The target was the Cupin 2 conserved barrel domain protein from Pseudomonadota.

Target sequence: MIVHRADPGDEFATRERCHITELLNHARNPALSVARCRVEPGVTTELHALTATAEIYVLIEGAAQMDDGTGLWRPVAAMDCIEIAAGAPQRIRNTGPRDLVFLAICTPRFLPPAYRPLE

Starting minibinder sequence: RKKHRYRFEVYEDDDGNLRLAVYDEDGEQVADIPMHGYDPEDLDEITEEDAAAVARRYGLDVA

Modelled complex:
Amino acid sequence: MIVHRADPGDEFATRERCHITELLNHARNPALSVARCRVEPGVTTELHALTATAEIYVLIEGAAQMDDGTGLWRPVAAMDCIEIAAGAPQRIRNTGPRDLVFLAICTPRFLPPAYRPLE
Amino acid sequence: RKKHRYRFEVYEDDDGNLRLAVYDEDGEQVADIPMHGYDPEDLDEITEEDAAAVARRYGLDVA
Repeated sequence: MIVHRADPGDEFATRERCHITELLNHARNPALSVARCRVEPGVTTELHALTATAEIYVLIEGAAQMDDGTGLWRPVAAMDCIEIAAGAPQRIRNTGPRDLVFLAICTPRFLPPAYRPLE
Repeated sequence: RKKHRYRFEVYEDDDGNLRLAVYDEDGEQVADIPMHGYDPEDLDEITEEDAAAVARRYGLDVA
């Protein structure tokens, strides 16, 4: 059993317009990665796709809407689990007055070369 | 936004974490950023595209 403890000070901002804390992501576990994502009120993340990488969002806190590249925004809320197929367009926007928090689970694990901006 | 040609140096810091040093075309260091997702054991396998992708994630307009 290995416990991975995130340091809150390790949170970093990305071009996607969200703040990321890597909870689990290293080469010894290539099968998946887990990141905590935080999006500020009124922010929409960059439309993007992940090459050969499937993703699940698990909503933790806040109110949001998601778009799969069609322009049809769907509401999502805490406890929702959103499956995003490998290569599928994705973006999320924080429609509430507080930070939106979700977990991003990637399989296989996320590496920066997978990120493809679509905007 | 203008795309730039950068030079990259991946190195291990004193705490055993990988970092990316970024140099512009004039040889001046313009960034020194964490290499999230990469471990020291992977150093010999890290490619130029890995470095470029990390730099882009941090907001640099990499060619």

All structures and binding effects described here were inferred by computation, not observed in experiments.

## Step 1: D50W

The starting design was the first reference, meaning the best design so far. Its D50, in helix 1, only grazed target P113. Here D50W lowered predicted binding and was dropped. The variant could not be placed reliably on the target, perhaps because tryptophan was too bulky for this spot.

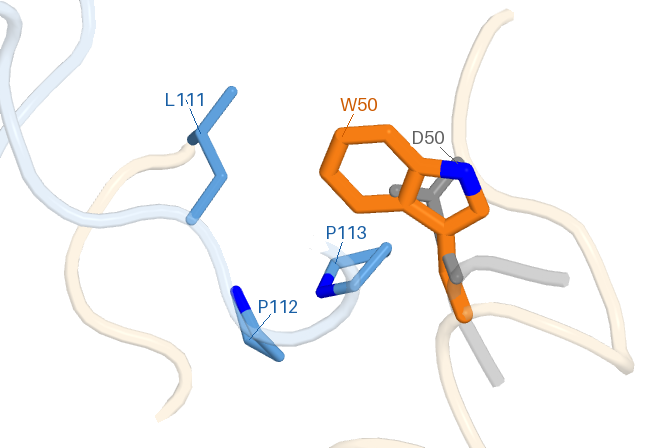
D50W near target L111, P112 and P113, with the old side chain gray, the new one orange and target residues blue. Each close-up shows one of several predicted models, with close polar atoms joined by dashes; the text follows the consensus of the predictions, so the two can differ.

## Step 2: Y38I, D50P and R57H

Binder Y38, in a loop, lay against target L111 and P112, and binder D50 skimmed target P113. From helix 1, binder R57 touched the target's F12, T14 and F110, formed a salt bridge with its E22 and shared a backbone hydrogen bond with its R15. Against the reference, the trio was predicted to leave a far poorer binder. No dependable complex emerged. Lost packing or a proline-distorted helix could have contributed.

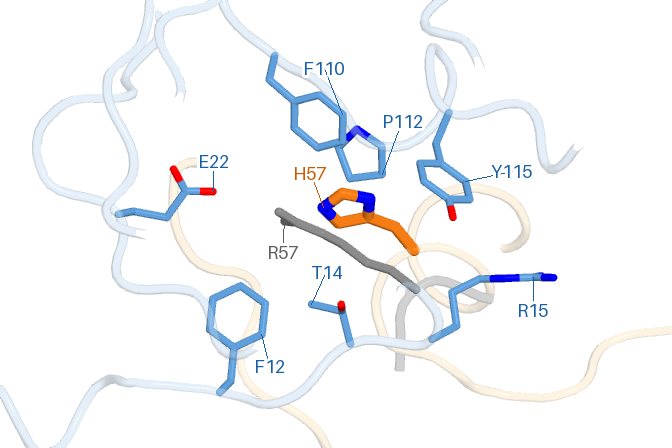
R57H laid onto the reference pose, near target F12, T14, R15, E22 and F110.

## Step 3: H4R

Binder H4 sat in a loop with no lasting target contact. With H4R present, the binder's modelled hold stayed about the same, so the reference stood. Arginine likewise found no steady partner, which probably explained the indifference.

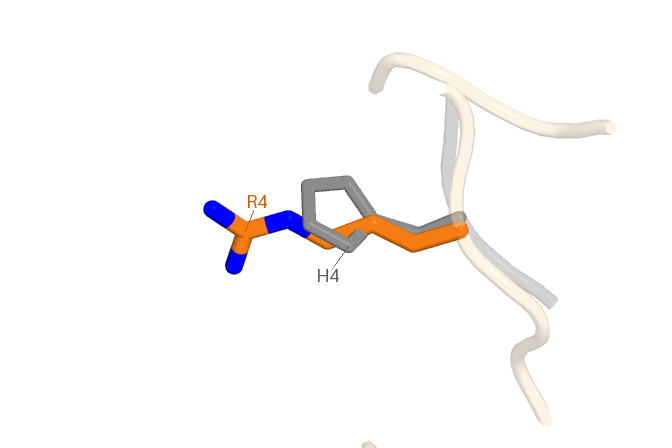
H4R, with no target residue close enough to be drawn.

## Step 4: D42A, A53S and R57K

Binder loop residue D42 brushed target A27, binder A53 in helix 1 rested on target P112 and P113, and binder R57 spanned the patch around target F12 and E22. The variant was expected to bind far less tightly than the reference. Its placement was uncertain. A polar serine may have suited the proline rings poorly, but no mutation could be singled out.

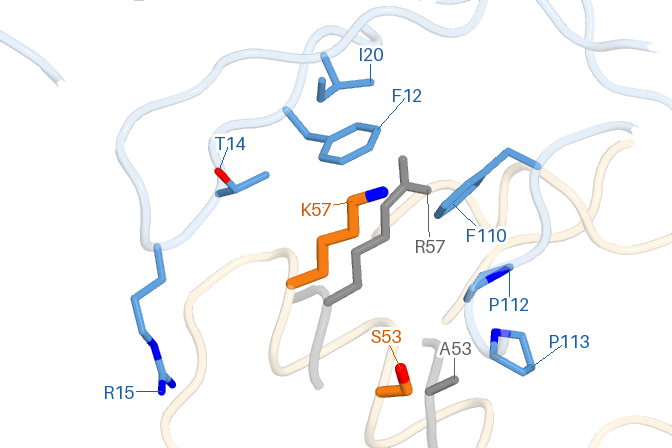
R57K and A53S near target F12, T14, R15, P112 and P113.

## Step 5: R56K

Binder R56, in helix 1, made only glancing contact with target R15. In terms of predicted binding, R56K made the binder inferior to the reference. No trustworthy pose was obtained, and the slight original contact did not explain the cost of a swap that preserved charge.

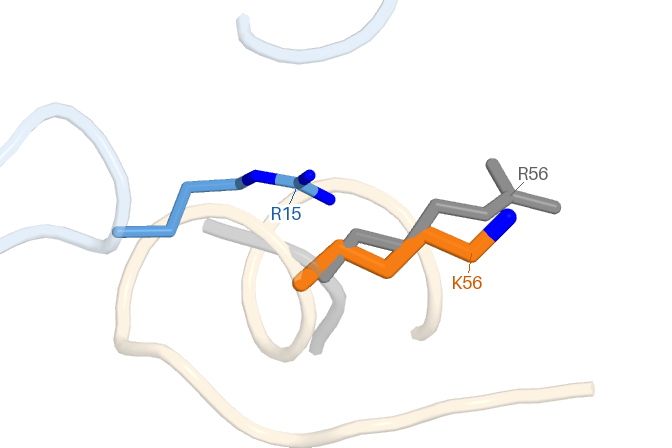
R56K beside target R15.

## Step 6: D39A

Binder loop residue D39 formed a hydrogen bond to the backbone of target A27. Here D39A lowered computed binding. The bound arrangement was unresolved, but alanine's side chain cannot accept a hydrogen bond, so the loop plausibly lost an anchor.

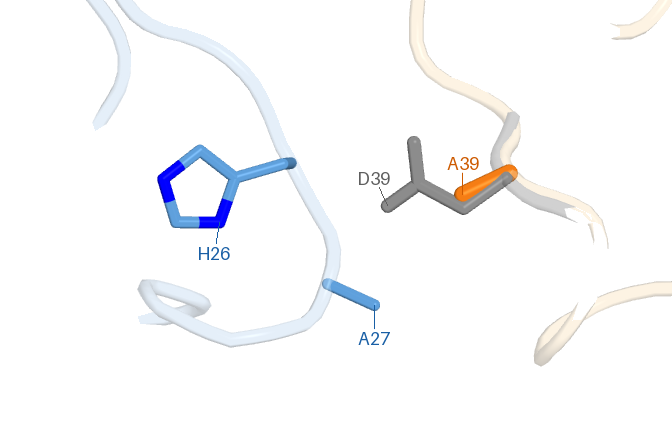
D39A near target H26 and A27.

## Step 7: Y38I, A53I and Y58N

Binder Y38 and A53 together covered target L111, P112 and P113, while binder Y58, in helix 1, had no persistent partner. Against the reference, these mutations were predicted to leave a much poorer binder. The variant had no reliable pose. Branched isoleucines may have fitted the prolines badly, although the three effects were not separable.

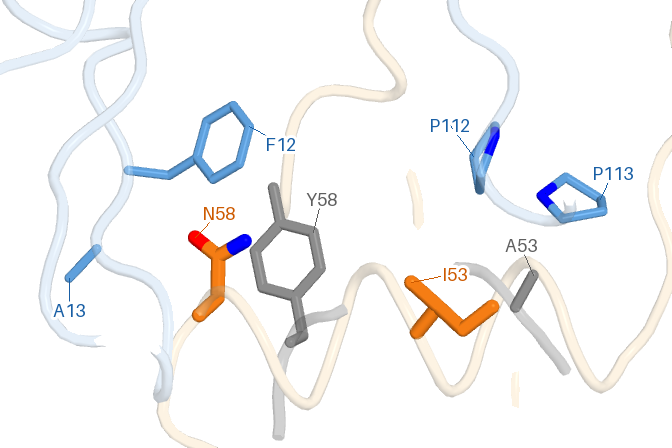
A53I and Y58N near target F12, A13, P112 and P113.

## Step 8: R57L

Binder R57 lay across the target's F12, T14 and F110, paired with its E22 and bonded to its R15 backbone. With R57L present, the predicted grip was essentially unchanged, and the mutation was not adopted. Leucine kept the backbone bond and met target T14, F110, P112 and Y115. This new packing apparently offset the lost salt bridge and F12 contact.

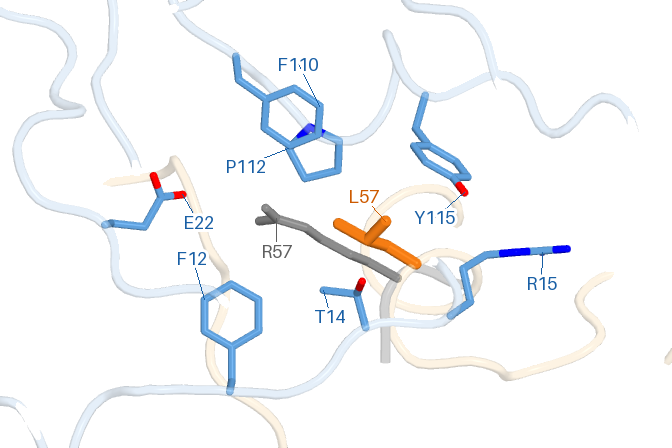
R57L among target F12, T14, R15, E22, F110, P112 and Y115.

## Step 9: H36A

Binder H36, in a loop, leaned on target F12 and E22. The H36A variant was expected to bind less tightly than the reference. Its contacts could not be assigned with confidence, but a methyl group was probably too small to replace a ring suited to both aromatic and acidic neighbours.

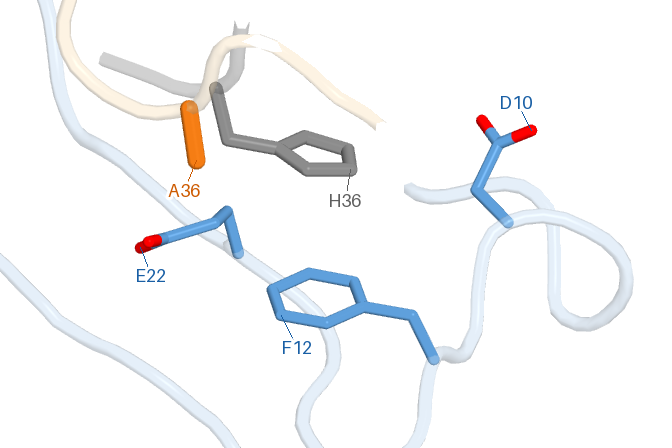
H36A near target D10, F12 and E22.

## Step 10: Y38Q

Binder Y38 covered target L111 and P112. In terms of computed binding, Y38Q made the binder far inferior to the reference, which was still the starting design. No convincing complex formed in the model. Flexible, polar glutamine presumably could not shield this nonpolar surface as the aromatic ring had.

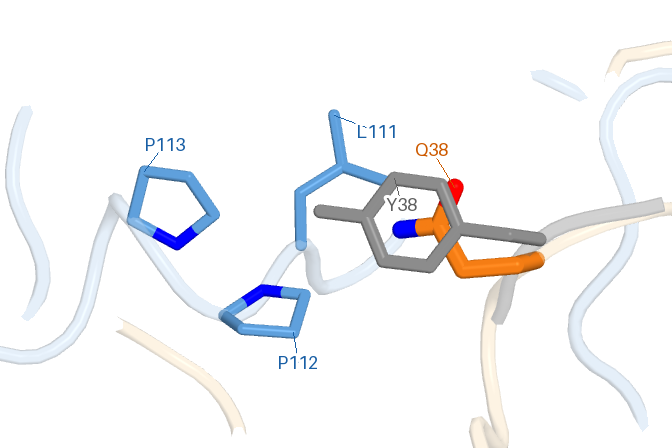
Y38Q near target L111, P112 and P113.

## Step 11: Y58H

Binder Y58 had no consistent contact with the target. Here Y58H raised predicted binding, and the variant became the reference. Histidine settled against target F12, suggesting that the smaller ring fitted where tyrosine had not.

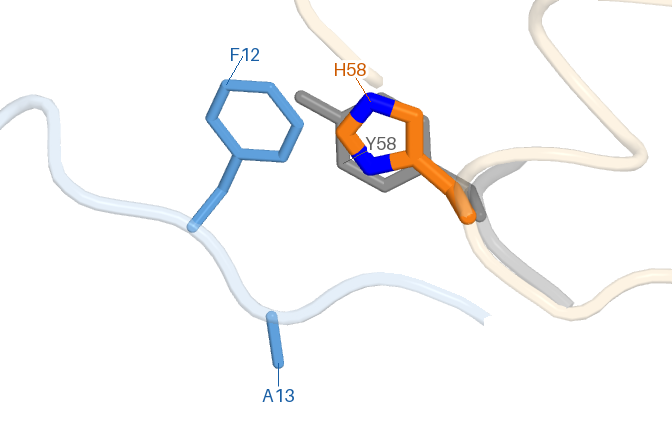
Y58H near target F12 and A13.

## Step 12: D42I

Binder D42 only just reached target A27. Against the reference, D42I was predicted to leave a better binder, and it was carried forward with Y58H. Isoleucine made fuller contact with target A27, whose methyl group probably favored a hydrocarbon neighbour over a carboxylate.

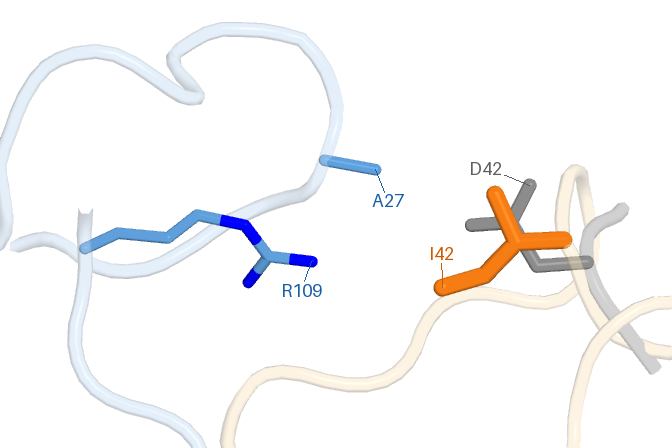
D42I near target A27 and R109.

## Step 13: R57Q

In the updated reference, binder R57 touched target F12 and F110, retaining its salt bridge to target E22 and backbone bond to target R15. With R57Q present, the modelled hold remained about level, and the reference was kept. Glutamine preserved the backbone bond and lay against target F12 and T14. As with leucine, the salt bridge appeared dispensable.

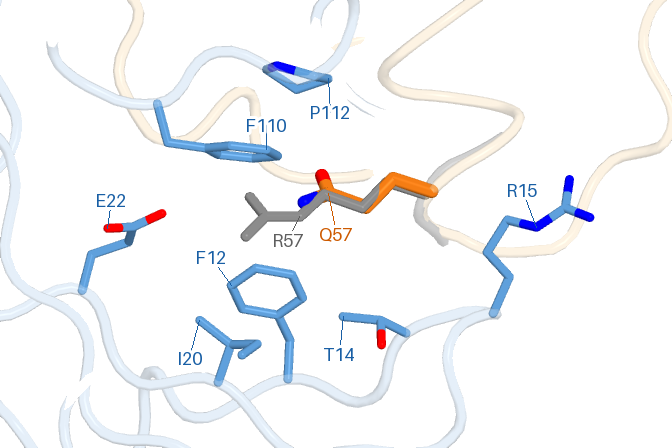
R57Q among target F12, T14, R15, E22 and F110.

## Step 14: P34K, R57Q and H58R

Binder P34, in strand 3, had no stable target contact. Binder R57 made the contacts just described, and binder H58 rested on target F12. The variant was expected to bind more tightly than the reference, and all three mutations were kept.

Binder K34 formed a salt bridge with target D10, and binder R58 stayed on target F12. Binder Q57 met target F12, T14 and P112 while keeping its backbone bond. The new charge pair was a plausible contributor, but P34K was never tested alone.

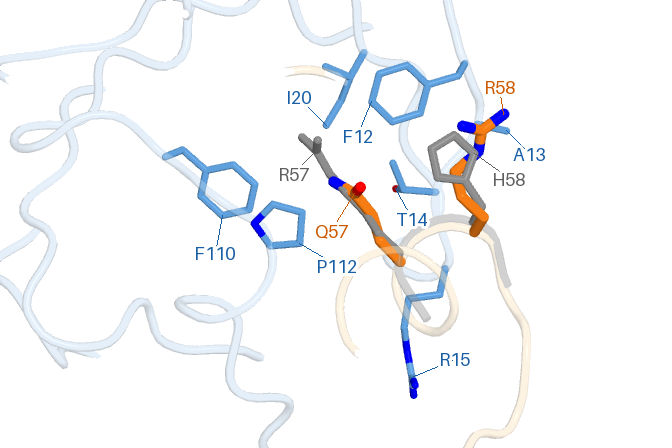
R57Q and H58R near target F12, T14, R15 and P112.

## Step 15: H36R, I42D and L43E

Of these binder loop residues, H36 now touched target D10, F12 and E22, I42 sat against target A27, and L43 had no regular partner. In terms of predicted binding, the combination made the binder inferior to the reference and was discarded.

Binder R36 kept contact with target F12 and E22, and gained a salt bridge to target D10 and a hydrogen bond to its backbone. However, binder D42 scarcely reached target A27, and binder D39 lost contact with target H26. Reversing step 12 probably contributed to a loss that the new polar bonds did not prevent.

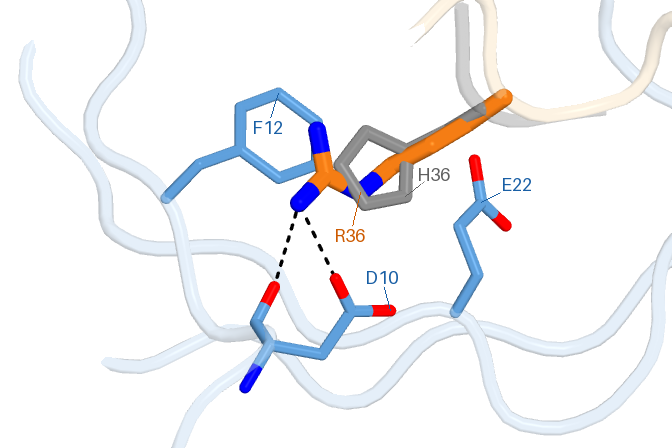
H36R near target D10, F12 and E22.

## Step 16: E49V

Binder E49, in helix 1, lightly brushed target P113. Here E49V kept computed binding roughly steady and was not retained. Valine sat more fully against that proline, but the added contact seemingly brought little net benefit.

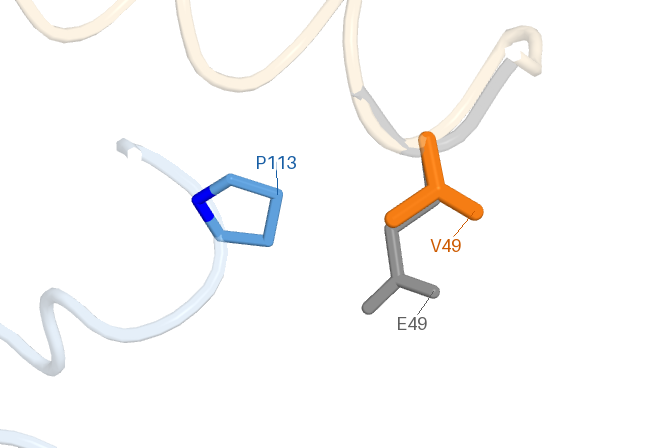
E49V beside target P113.

## Step 17: I42G, A53Y and R58I

Binder I42 contacted target A27, binder A53 nestled against target P112 and P113, and binder R58 touched target F12. Against the reference, these mutations were predicted to leave a far poorer binder, and none was kept. No pose could be trusted. Tyrosine may have crowded the prolines while glycine gave up useful packing, although the individual costs were unknown.

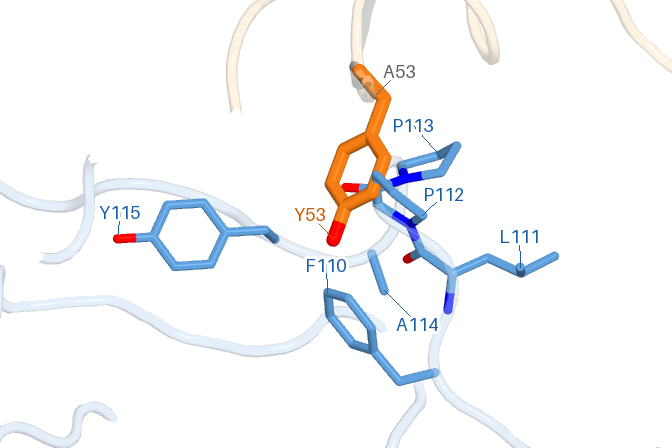
A53Y laid onto the reference pose, near target F110, L111, P112, P113 and Y115.

## What the predictions favored

The best design in the series came from step 14 and ranked far above the start in predicted binding. It carried P34K, D42I, R57Q and Y58R, and its interface was modelled with confidence.

Final sequence: RKKHRYRFEVYEDDDGNLRLAVYDEDGEQVADIKMHGYDPEILDEITEEDAAAVARQRGLDVA

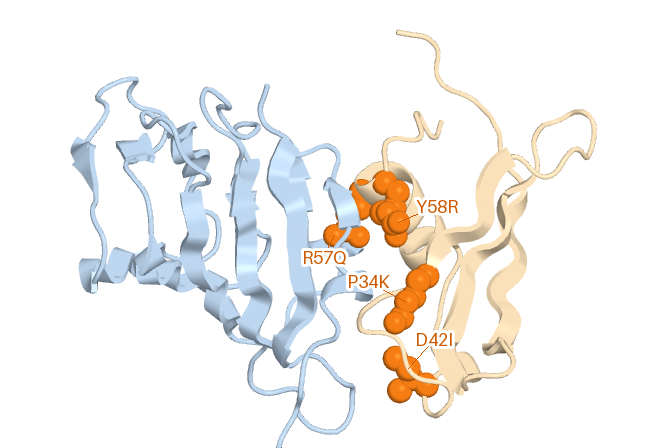
The final complex, with the target pale blue, the binder pale orange and side chains that differ from the start as orange spheres.

The predictions favored a binder that covered two largely nonpolar target patches. At target L111, P112 and P113, this meant an aromatic binder Y38 alongside the compact, nonpolar A53 and V54. Around target F12, it meant binder H36 and histidine or arginine at binder position 58. Binder position 57 accepted arginine, leucine or glutamine, each combining side-chain packing with a backbone bond to target R15.

Nearby, target A27 was best served by a hydrophobic binder I42 and a hydrogen bond acceptor at binder D39. The best model also joined the backbone of binder G37 to target R109, and paired binder K34 and E41 with target D10 and R28, respectively.

The predictions argued most clearly against glutamine at binder position 38, and also against alanine at 36 or 39, tryptophan at 50 and lysine at 56. Every variant that replaced binder A53 fared far worse, though always alongside other mutations, so keeping it small and nonpolar was the cautious choice.